# Side-chain requirements of a nanobody designed against YcgR

The target was the flagellar brake protein YcgR from *Thauera aminoaromatica*: MAELSTPSPASPAPLDGGRGDELEKFTLRGARQILQLLQDLITHRGLITAHTGGGHSFMTAVLKVDEERGRVVLDPSPDPQANRRALAAPRLTCVTQLDGIRIQFPLVGLGEGQDKGRPALFAPLPAEMLRLQRREFYRLQVPLAHELSCLLKAEDLARKPVEVSARVIDIGAGGVAVVVPTGAAEFVIGGTLPACRLALPDGEPIELDLEVRNLNRQTQRNGTEQLRVGLRFAALPRAADTRIQRYIFKTERALNAKARGGL

The starting binder was a 121-residue nanobody: QVQLVESGGGMVQPGGSLRLSCAASGFTFQWYAMSWVRRAPGKGPEWVSRISPLGGSKDYADSVKGRFTISRDNAKNTLYLQMNSLKPEDTALYYCARDIDLFDNGKFDIWGQGTQVTVSS

Here is the predicted structure of the unmutated complex.
Amino acid sequence: MAELSTPSPASPAPLDGGRGDELEKFTLRGARQILQLLQDLITHRGLITAHTGGGHSFMTAVLKVDEERGRVVLDPSPDPQANRRALAAPRLTCVTQLDGIRIQFPLVGLGEGQDKGRPALFAPLPAEMLRLQRREFYRLQVPLAHELSCLLKAEDLARKPVEVSARVIDIGAGGVAVVVPTGAAEFVIGGTLPACRLALPDGEPIELDLEVRNLNRQTQRNGTEQLRVGLRFAALPRAADTRIQRYIFKTERALNAKARGGL
Amino acid sequence: QVQLVESGGGMVQPGGSLRLSCAASGFTFQWYAMSWVRRAPGKGPEWVSRISPLGGSKDYADSVKGRFTISRDNAKNTLYLQMNSLKPEDTALYYCARDIDLFDNGKFDIWGQGTQVTVSS
């Protein structure tokens, strides 16, 4: 099979909301803030992917904010089936991005109609809008050659302390994902691992507390079973955050240079 | 650099058909509503038809409803106007225009040079 088609730059999938409290600090709920952000989408010609459920989506745009009626006006799809799915959906999840800012918002109560003879889709103003800088959801895939590791202070089945050296496979502003051999320790979603140590190439390891957010079993190509553990930074000192961001930036630049052939 | 280039005009007898094209370059075509505007000899500009950025909303002047069809192909950066049942009063220079007002009244910031349509017996 050839490579799966990738979405256009204006077609990213909705963020996994897992636990909504992680995204709450990026959520706008003020009416004036929401109106301004919608107007910014109009002014900057933001194209929107509207997800209707079941893996279906269509491209749209905010054409107008009708403040008097408290509604947004959307460009219908030229595909009637897409419009039918949108009108049948209990909620649209709208996703767009402008200059490194990801914007996501729900629309409920979508209707079809006309304004002065011009057909459009209409919905009440959203009650909330999510606004994220790229760094807030980005995860760098760590090159194998860097051999980044995190020493986890965990527990075994008997609740006895164990230390597990785990390879870091991705890293972002909010956390890391690591892999460990199956059975190396017991991990519980929501559990806290205090005083873990993240080893970056430059300087001493960073001491930090981690919270287990997800667990997935993986089978490697050589047949070895591992556990992928998603870990959130529970409290991250500013100095540690700076070192992590610097690592991400430097590594991205190096990877981009190789991809461009040293342009 | 931003450019709109119309084509497809010509002479045709009343009742005939023409298809106009407008090739856009130098900007992201799908970000904008687009219009056709015409100028008959000795008259000012008259708005003809409008299409929304993604093509789902179309509107026409009363004088052309049922006879003209606007469309766009965003993959090819091209706007079209299919003109059927042409009348002598459709004789005009037809312009493609970029509309920065996405829904309400048009605000045209970029125009093509126009293509001539002449309907005569």
């Amino acid at each position: 099979m050839a490579e799966l088609s990738t979405p256009s730059p204006a077609s990213p999938a909705p963020l996994d909301g897992g636990r909504g409290d992680e995204l709450e600090k990026f959520t706008l709920r003020g009416a004036r803030q929401i109106l301004q952000l919608l107007q910014d989408l109009i002014t900057h010609r933001g194209l929107i992917t509207a997800h209707t459920g079941g893996g279906h989506s269509f491209m749209t745009a905010v054409l107008k904010v009708d403040e008097e009626r408290g509604r947004v006006v959307l460009d219908p799809s030229p595909d009637p089936q897409a419009n039918r799915r949108a009108l049948a959906a209990p909620r649209l999840t709208c996703v767009t991005q402008l200059d490194g800012i990801r914007i996501q918002f729900p629309l409920v109560g979508l209707g079809e109609g006309q304004d002065k003879g011009r057909p459009a889709l209409f919905a009440p103003l959203p009650a909330e809008m999510l606004r994220l800088q790229r760094r807030e959801f980005y995860r760098l895939q760590v090159p194998l050659a860097h051999e980044l590791s995190c020493l986890l202070k965990a527990e075994d089945l008997a609740r006895k302390p164990v230390e597990v050296s785990a390879r870091v496979i991705d890293i972002g502003a909010g956390g890391v994902a690591v892999v460990v051999p199956t059975g190396a320790a017991e991990f519980v979603i929501g559990g806290t691992l205090p005083a873990c140590r993240l080893a970056l190439p430059d300087g001493e390891p960073i001491e930090l507390d981690l919270e287990v957010r997800n667990l997935n079993r993986q089978t490697q190509r050589n047949g070895t079973e591992q556990l992928r553990v998603g870990l959130r930074f529970a409290a991250l000192p500013r100095a540690a955050d700076t070192r992590i961001q610097r690592y991400i930036f430097k590594t991205e630049r190096a990877l981009n240079a190789k991809a461009r052939g040293g342009l | 650099q931003v450019q709109l280039v119309e084509s497809g005009g010509g002479m045709v007898q009343p009742g005939g058909s023409l298809r106009l094209s407008c090739a856009a370059s130098g900007f992201t075509f799908q970000w904008y509503a687009m219009s056709w505007v015409r100028r008959a000899p000795g008259k000012g500009p008259e708005w003809v038809s409008r299409i929304s950025p993604l093509g789902g909303s179309k509107d026409y002047a009363d004088s052309v409803k049922g006879r003209f069809t606007i469309s766009r192909d965003n993959a090819k950066n091209t706007l079209y106007l299919q003109m059927n049942s042409l009348k002598p009063e459709d004789t005009a220079l037809y312009y493609c225009a970029r509309d920065i007002d996405l829904f309400d009244n048009g605000k045209f910031d970029i125009w093509g040079q126009g293509t001539q349509v002449t309907v005569s017996s």

The site comprised strand residues of YcgR, including Leu63, Lys64, Val73, Asp115 and Arg118, and the loop residues Arg45, Leu47 and Asp75. The nanobody's CDR1 lay against Arg45 and Leu47, CDR2 gathered around Asp75, and CDR3 reached across Leu63 to Lys64 and Arg118. Numbering is sequential along each chain and follows no antibody scheme.

All structures, and all gains, losses and ties in binding, were computed rather than measured. Each round altered the best design so far, termed the template, and was compared with it.

## 1. Positions 104 and 105

The binder's aspartate 104 was changed to glutamine and asparagine 105 to serine. Asp104 had formed a salt bridge with target Lys64, while Asn105 grazed Arg118. With these substitutions, the binder was predicted to hold the target far less firmly. No reliable pose emerged. Loss of the salt bridge was a plausible cause, although the two changes were not separated.

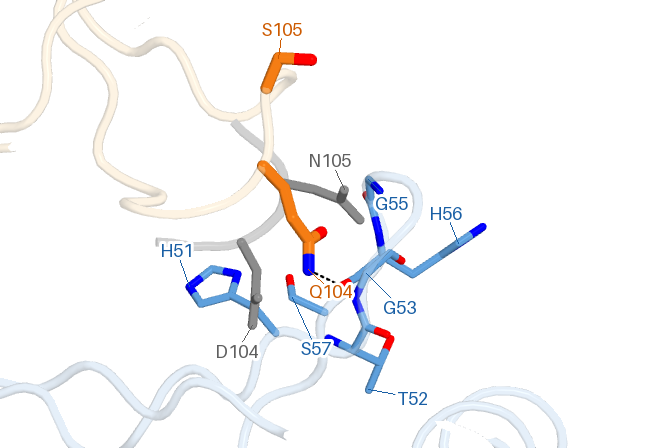
Aspartate 104 to glutamine and asparagine 105 to serine (old side chains gray, new orange), with the template overlaid on the new pose near target His51, Thr52 and His56 (blue). These views use one predicted model apiece and draw its polar contacts as dashes; only those that persist from model to model count as bonds in the text.

## 2. Position 104

Aspartate 104, which lay near target Asp115 as well as Lys64, was changed to arginine. Predicted binding under this substitution was severely impaired. The binder could not be placed with confidence. Charge reversal probably cost more at Lys64 than any attraction to Asp115 could repay.

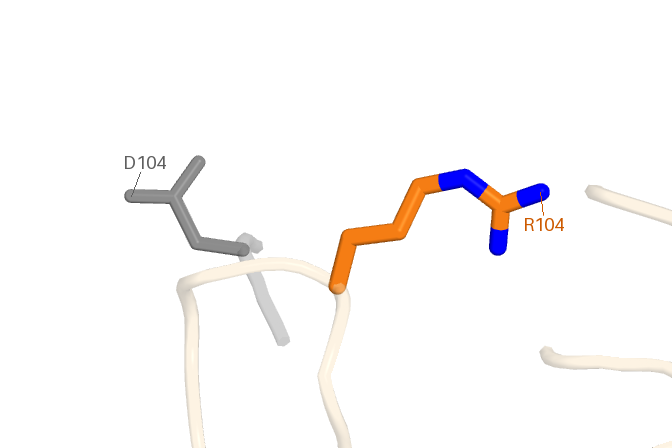
Aspartate 104 to arginine, with the template overlaid on the new pose.

## 3. Position 53

Proline 53 in CDR2, which rested on target Leu63, was changed to alanine. The substitution amounted to a large downgrade in modelled binding, with no dependable pose. The proline ring may have both covered the leucine and held the loop in shape.

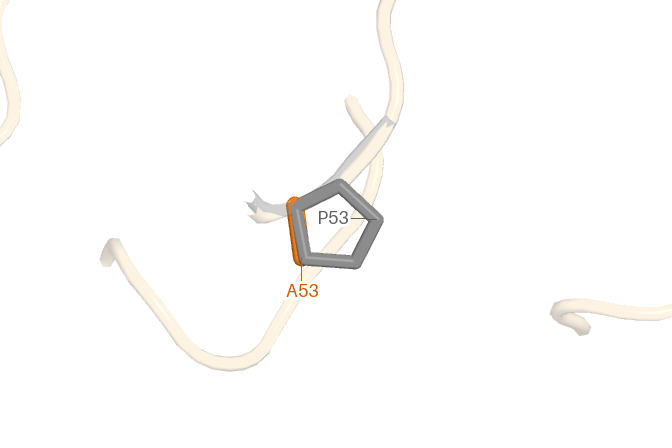
Proline 53 to alanine, with the template superposed on the new pose.

## 4. Position 32

Tyrosine 32 in CDR1, in marginal contact with target Arg45, was changed to asparagine. Carrying this substitution, the binder was expected to bind far worse than the template, and its placement was uncertain. So faint a contact did not explain the loss; the ring may have supported the binder's own loops.

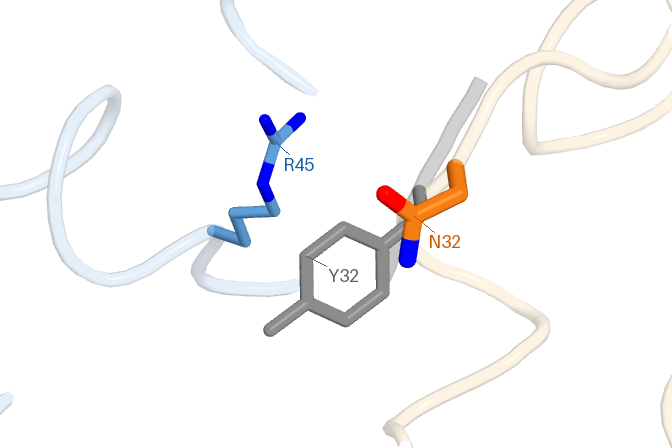
Tyrosine 32 to asparagine, beside target Arg45.

## 5. Positions 102 and 105

Leucine 102, which lay against target Arg45 and Leu63, was changed to methionine, and asparagine 105, at the edge of Arg118, to glutamate. With this pair, the binder held the target about as firmly in the prediction, and the template was retained. Met102 kept Leu63 and exchanged Arg45 for Ile42, while Glu105 only brushed Lys116 and Arg118. CDR1 lost contact with Leu47 but gained a backbone hydrogen bond to Arg45, so small gains and losses may have cancelled.

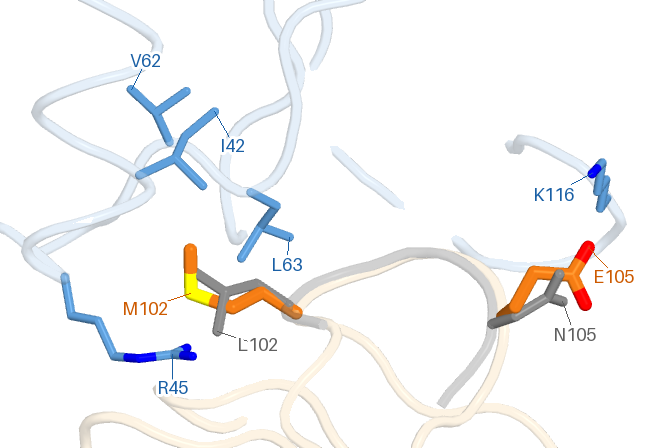
Leucine 102 to methionine and asparagine 105 to glutamate, with target Ile42, Arg45, Leu63 and Lys116.

## 6. Positions 30 and 105

Glutamine 30, which touched target Leu47, was changed to arginine, and asparagine 105, barely reaching Arg118, to threonine. Computed binding under these substitutions was improved, and the variant became the template. Arg30 formed a salt bridge with target Glu3, and Thr105 a hydrogen bond with Arg118. Either might have outweighed the contacts lost elsewhere with target Arg45, Leu47 and Met59.

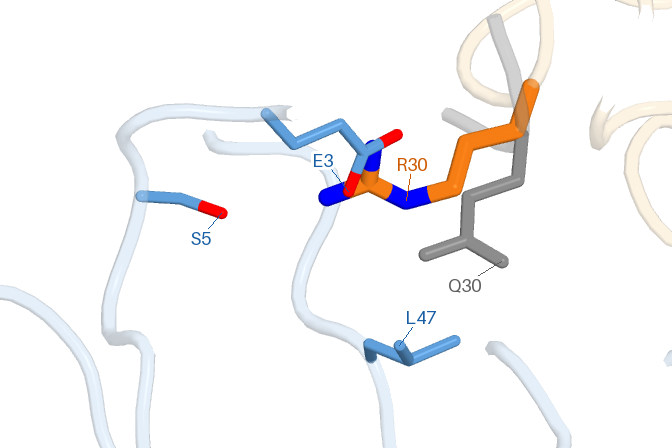
Glutamine 30 to arginine, with target Glu3, Ser5 and Leu47.

## 7. Position 105

Threonine 105, hydrogen-bonded to target Arg118, was changed to arginine. This represented a large downgrade in predicted binding, and no credible pose remained. Since asparagine, glutamate and threonine had all been accommodated here, a long cationic side chain was probably repelled by Arg118.

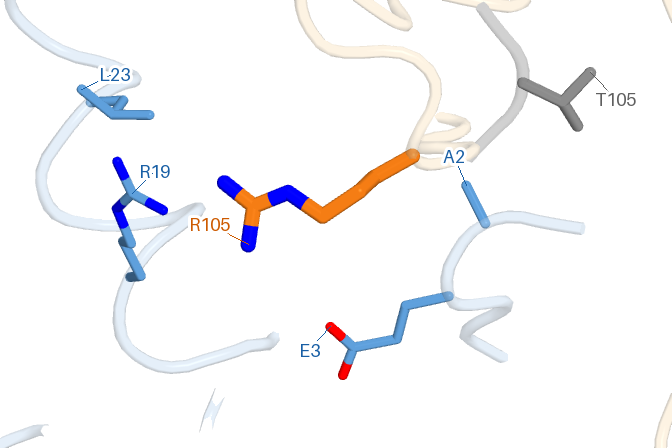
Threonine 105 to arginine, with the template overlaid on the new pose near target Glu3, Arg19 and Leu23.

## 8. Position 50

Arginine 50 in CDR2, close to the like charge of target Arg118, was changed to phenylalanine. Carrying Phe50, the binder was modelled to bind much like the template, which was kept. The ring packed against Arg118 and CDR1 gained contacts around Arg45, but the binder's Phe103 lost contact with target Lys64. That loss may have offset the relief of repulsion.

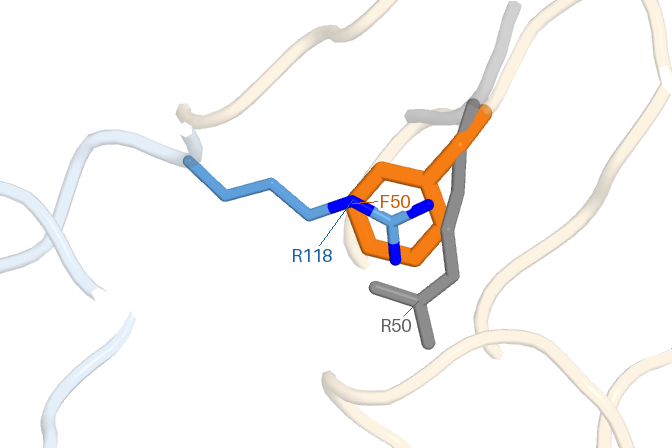
Arginine 50 to phenylalanine, beside target Arg118.

## 9. Position 55

Glycine 55, which skimmed target Asp75 and Pro78, was changed to serine. With serine, the binder was predicted to hold the target far more weakly, and no pose could be trusted. The contacts offered little explanation, but this CDR2 turn may have needed backbone angles that favor glycine.

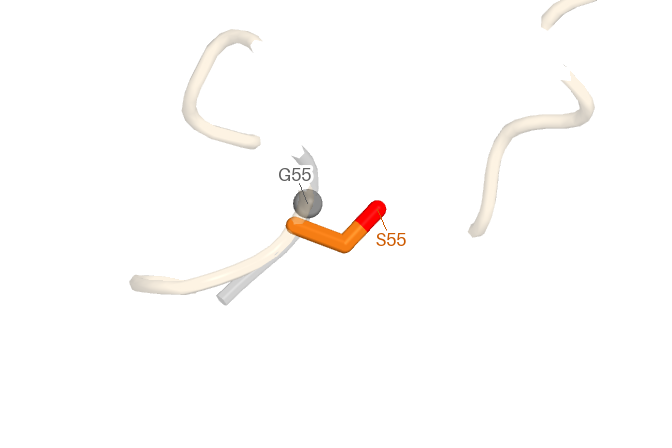
Glycine 55 to serine, with the template superposed on the new pose.

## 10. Position 50

Arginine 50, still facing target Arg118, was changed to tyrosine. Predicted binding under this substitution was improved, and Tyr50 entered the template. Its ring lay against Arg118, and the binder's Leu54 regained target Met59. Removing the positive charge seemed insufficient by itself, since phenylalanine had only tied. The more polar tyrosine may have suited this charged surface better, although no hydrogen bond from its hydroxyl to the target was seen.

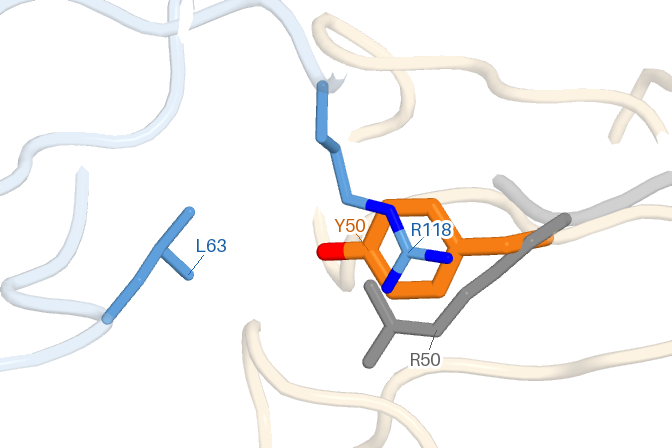
Arginine 50 to tyrosine, with target Leu63 and Arg118.

## 11. Positions 103 and 104

Phenylalanine 103 was changed to tyrosine and aspartate 104 to glutamine. Phe103 had nestled among target Leu63, Lys64, Val73, Asp115, Arg118 and Ala120, while Asp104 paired with Lys64. The combination was a large downgrade in computed binding. Tyr103 hydrogen-bonded to Asp115 but withdrew from Val73, Arg118 and Ala120. Gln104 gave up the salt bridge and hydrogen-bonded to Arg118, which lost its bond to the binder's Thr105. Poorer ring packing and the missing charge could each have contributed.

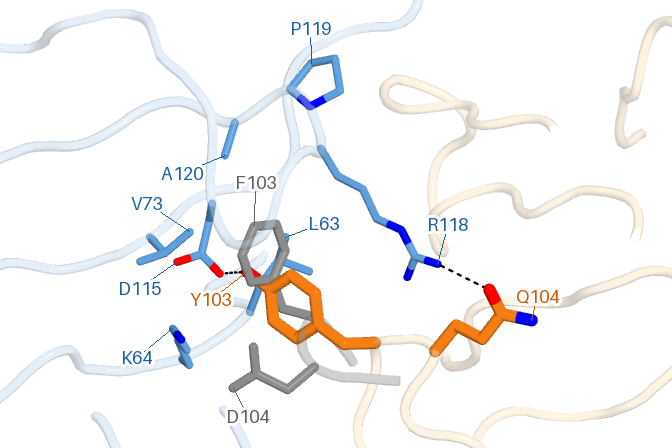
Phenylalanine 103 to tyrosine and aspartate 104 to glutamine, with target Leu63, Lys64, Asp115 and Arg118.

## 12. Positions 31 and 103

Tryptophan 31, resting on target Arg45, was changed to glutamate, and phenylalanine 103, seated between Leu63 and Arg118, to tryptophan. Carrying both, the binder was predicted to bind slightly better than the template, and replaced it. Trp103 preserved the phenylalanine's contacts and added a hydrogen bond to target Asp115, while Glu31 stayed against Arg45. The indole's hydrogen bond or the acid's complementary charge might have supplied the small gain.

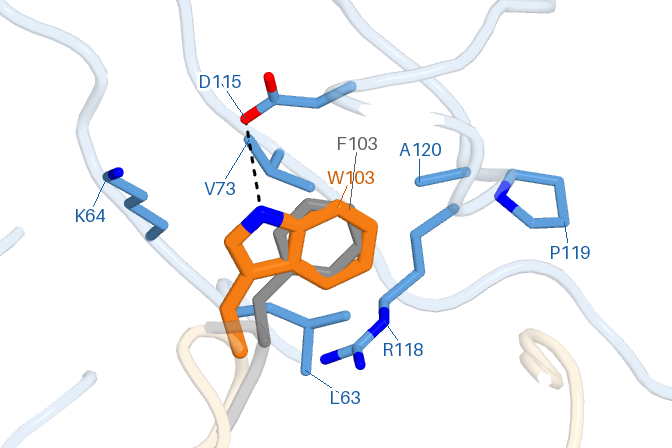
Phenylalanine 103 to tryptophan, among target Leu63, Lys64, Val73, Asp115 and Arg118.

## 13. Positions 50 and 57

Tyrosine 50, lying on target Arg118, was changed to glutamine, and serine 57, hydrogen-bonded to the backbone of target Pro119, to aspartate. With these substitutions, the binder was expected to hold the target far less firmly. No convincing pose was obtained. Glutamine lacked the ring and aspartate the hydroxyl donor, and either deficit could have been responsible.

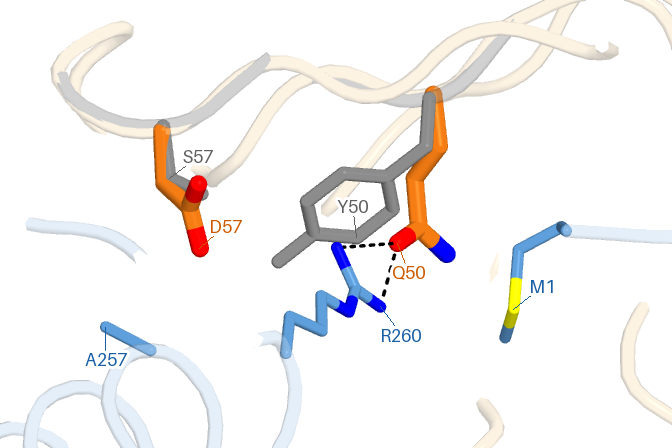
Tyrosine 50 to glutamine and serine 57 to aspartate, with the template overlaid on the new pose near target Met1, Ala257 and Arg260.

## 14. Positions 56 and 104

Glycine 56, whose backbone hydrogen-bonded to target Asp75, was changed to isoleucine, and aspartate 104, the partner of Lys64, to tryptophan. Modelled binding under this pair was severely impaired. The binder adopted a different pose, with Ile56 against target His44 and Asp99, and Trp104 near Arg134 and Tyr138, hydrogen-bonded to Glu252. The move suggested that the original interface could not absorb the added bulk, the lost charge, or both.

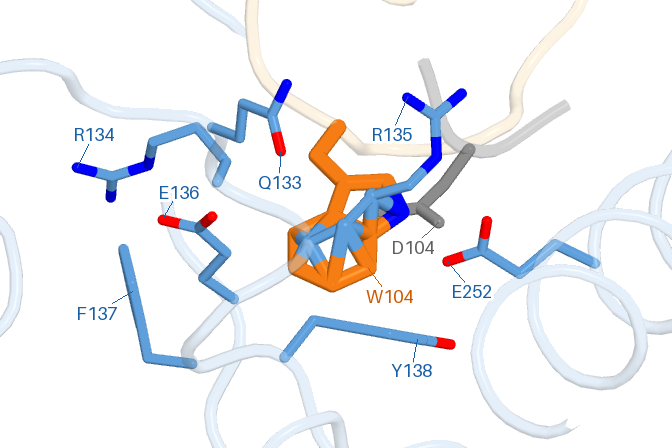
Aspartate 104 to tryptophan, with the template overlaid on the new pose near target Arg134, Tyr138 and Glu252.

## 15. Positions 30 and 56

Arginine 30, by then lying against target Leu47, was changed to isoleucine, and glycine 56, bonded to Asp75, to proline. Together they were a downgrade in predicted binding. Ile30 touched target Thr6, while Pro56 met Pro76, Ser77 and Pro78 but made no bond to Asp75. Proline's lack of an amide hydrogen may have mattered, although its effect was not isolated.

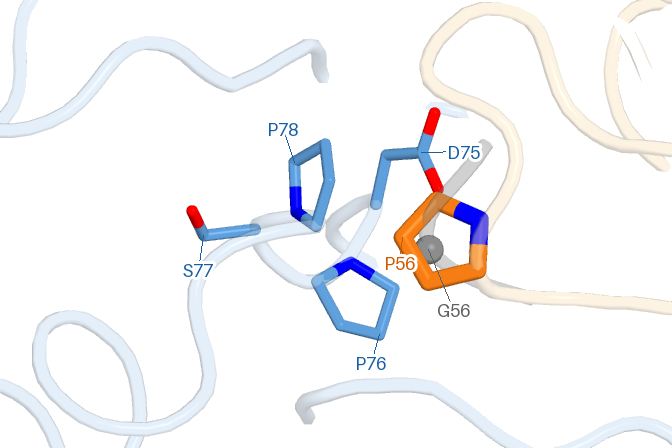
Glycine 56 to proline, with target Asp75, Pro76, Ser77 and Pro78.

## The preferred design and its interface

The best design came from round 12: QVQLVESGGGMVQPGGSLRLSCAASGFTFREYAMSWVRRAPGKGPEWVSYISPLGGSKDYADSVKGRFTISRDNAKNTLYLQMNSLKPEDTALYYCARDIDLWDTGKFDIWGQGTQVTVSS

It differed from the start by Arg30, Glu31, Tyr50, Trp103 and Thr105, and was predicted to bind far better, through a confidently modelled interface.

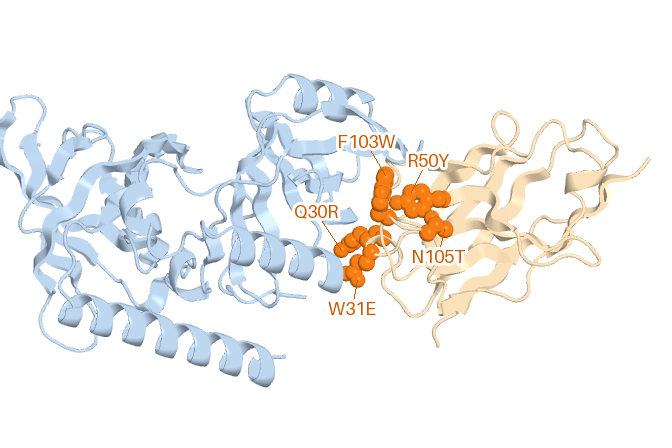
The final complex, with YcgR pale blue, the nanobody pale orange and the substituted side chains as orange spheres.

In CDR3, the predictions favored a large aromatic residue at 103 that reached target Val73 and Ala120, aspartate at 104 opposite Lys64, and a small hydrogen-bonding residue such as threonine at 105. Leucine or methionine served at 102. In CDR2, they favored tyrosine at 50 against Arg118, proline at 53 on Leu63, and glycines at 55 and 56 beside Asp75. The preferred binder also retained hydrogen bonds from Ser52 and Leu54 to Asp75 and from Ser57 to Pro119, and a salt bridge from Asp59 to Arg118. CDR1 accepted charged residues at 30 and 31, but tyrosine was preferred to asparagine at 32.

The predictions disfavored positive charge near target Lys64 and Arg118, side chains added to the glycine turn, and every tested variant lacking the binder's Asp104.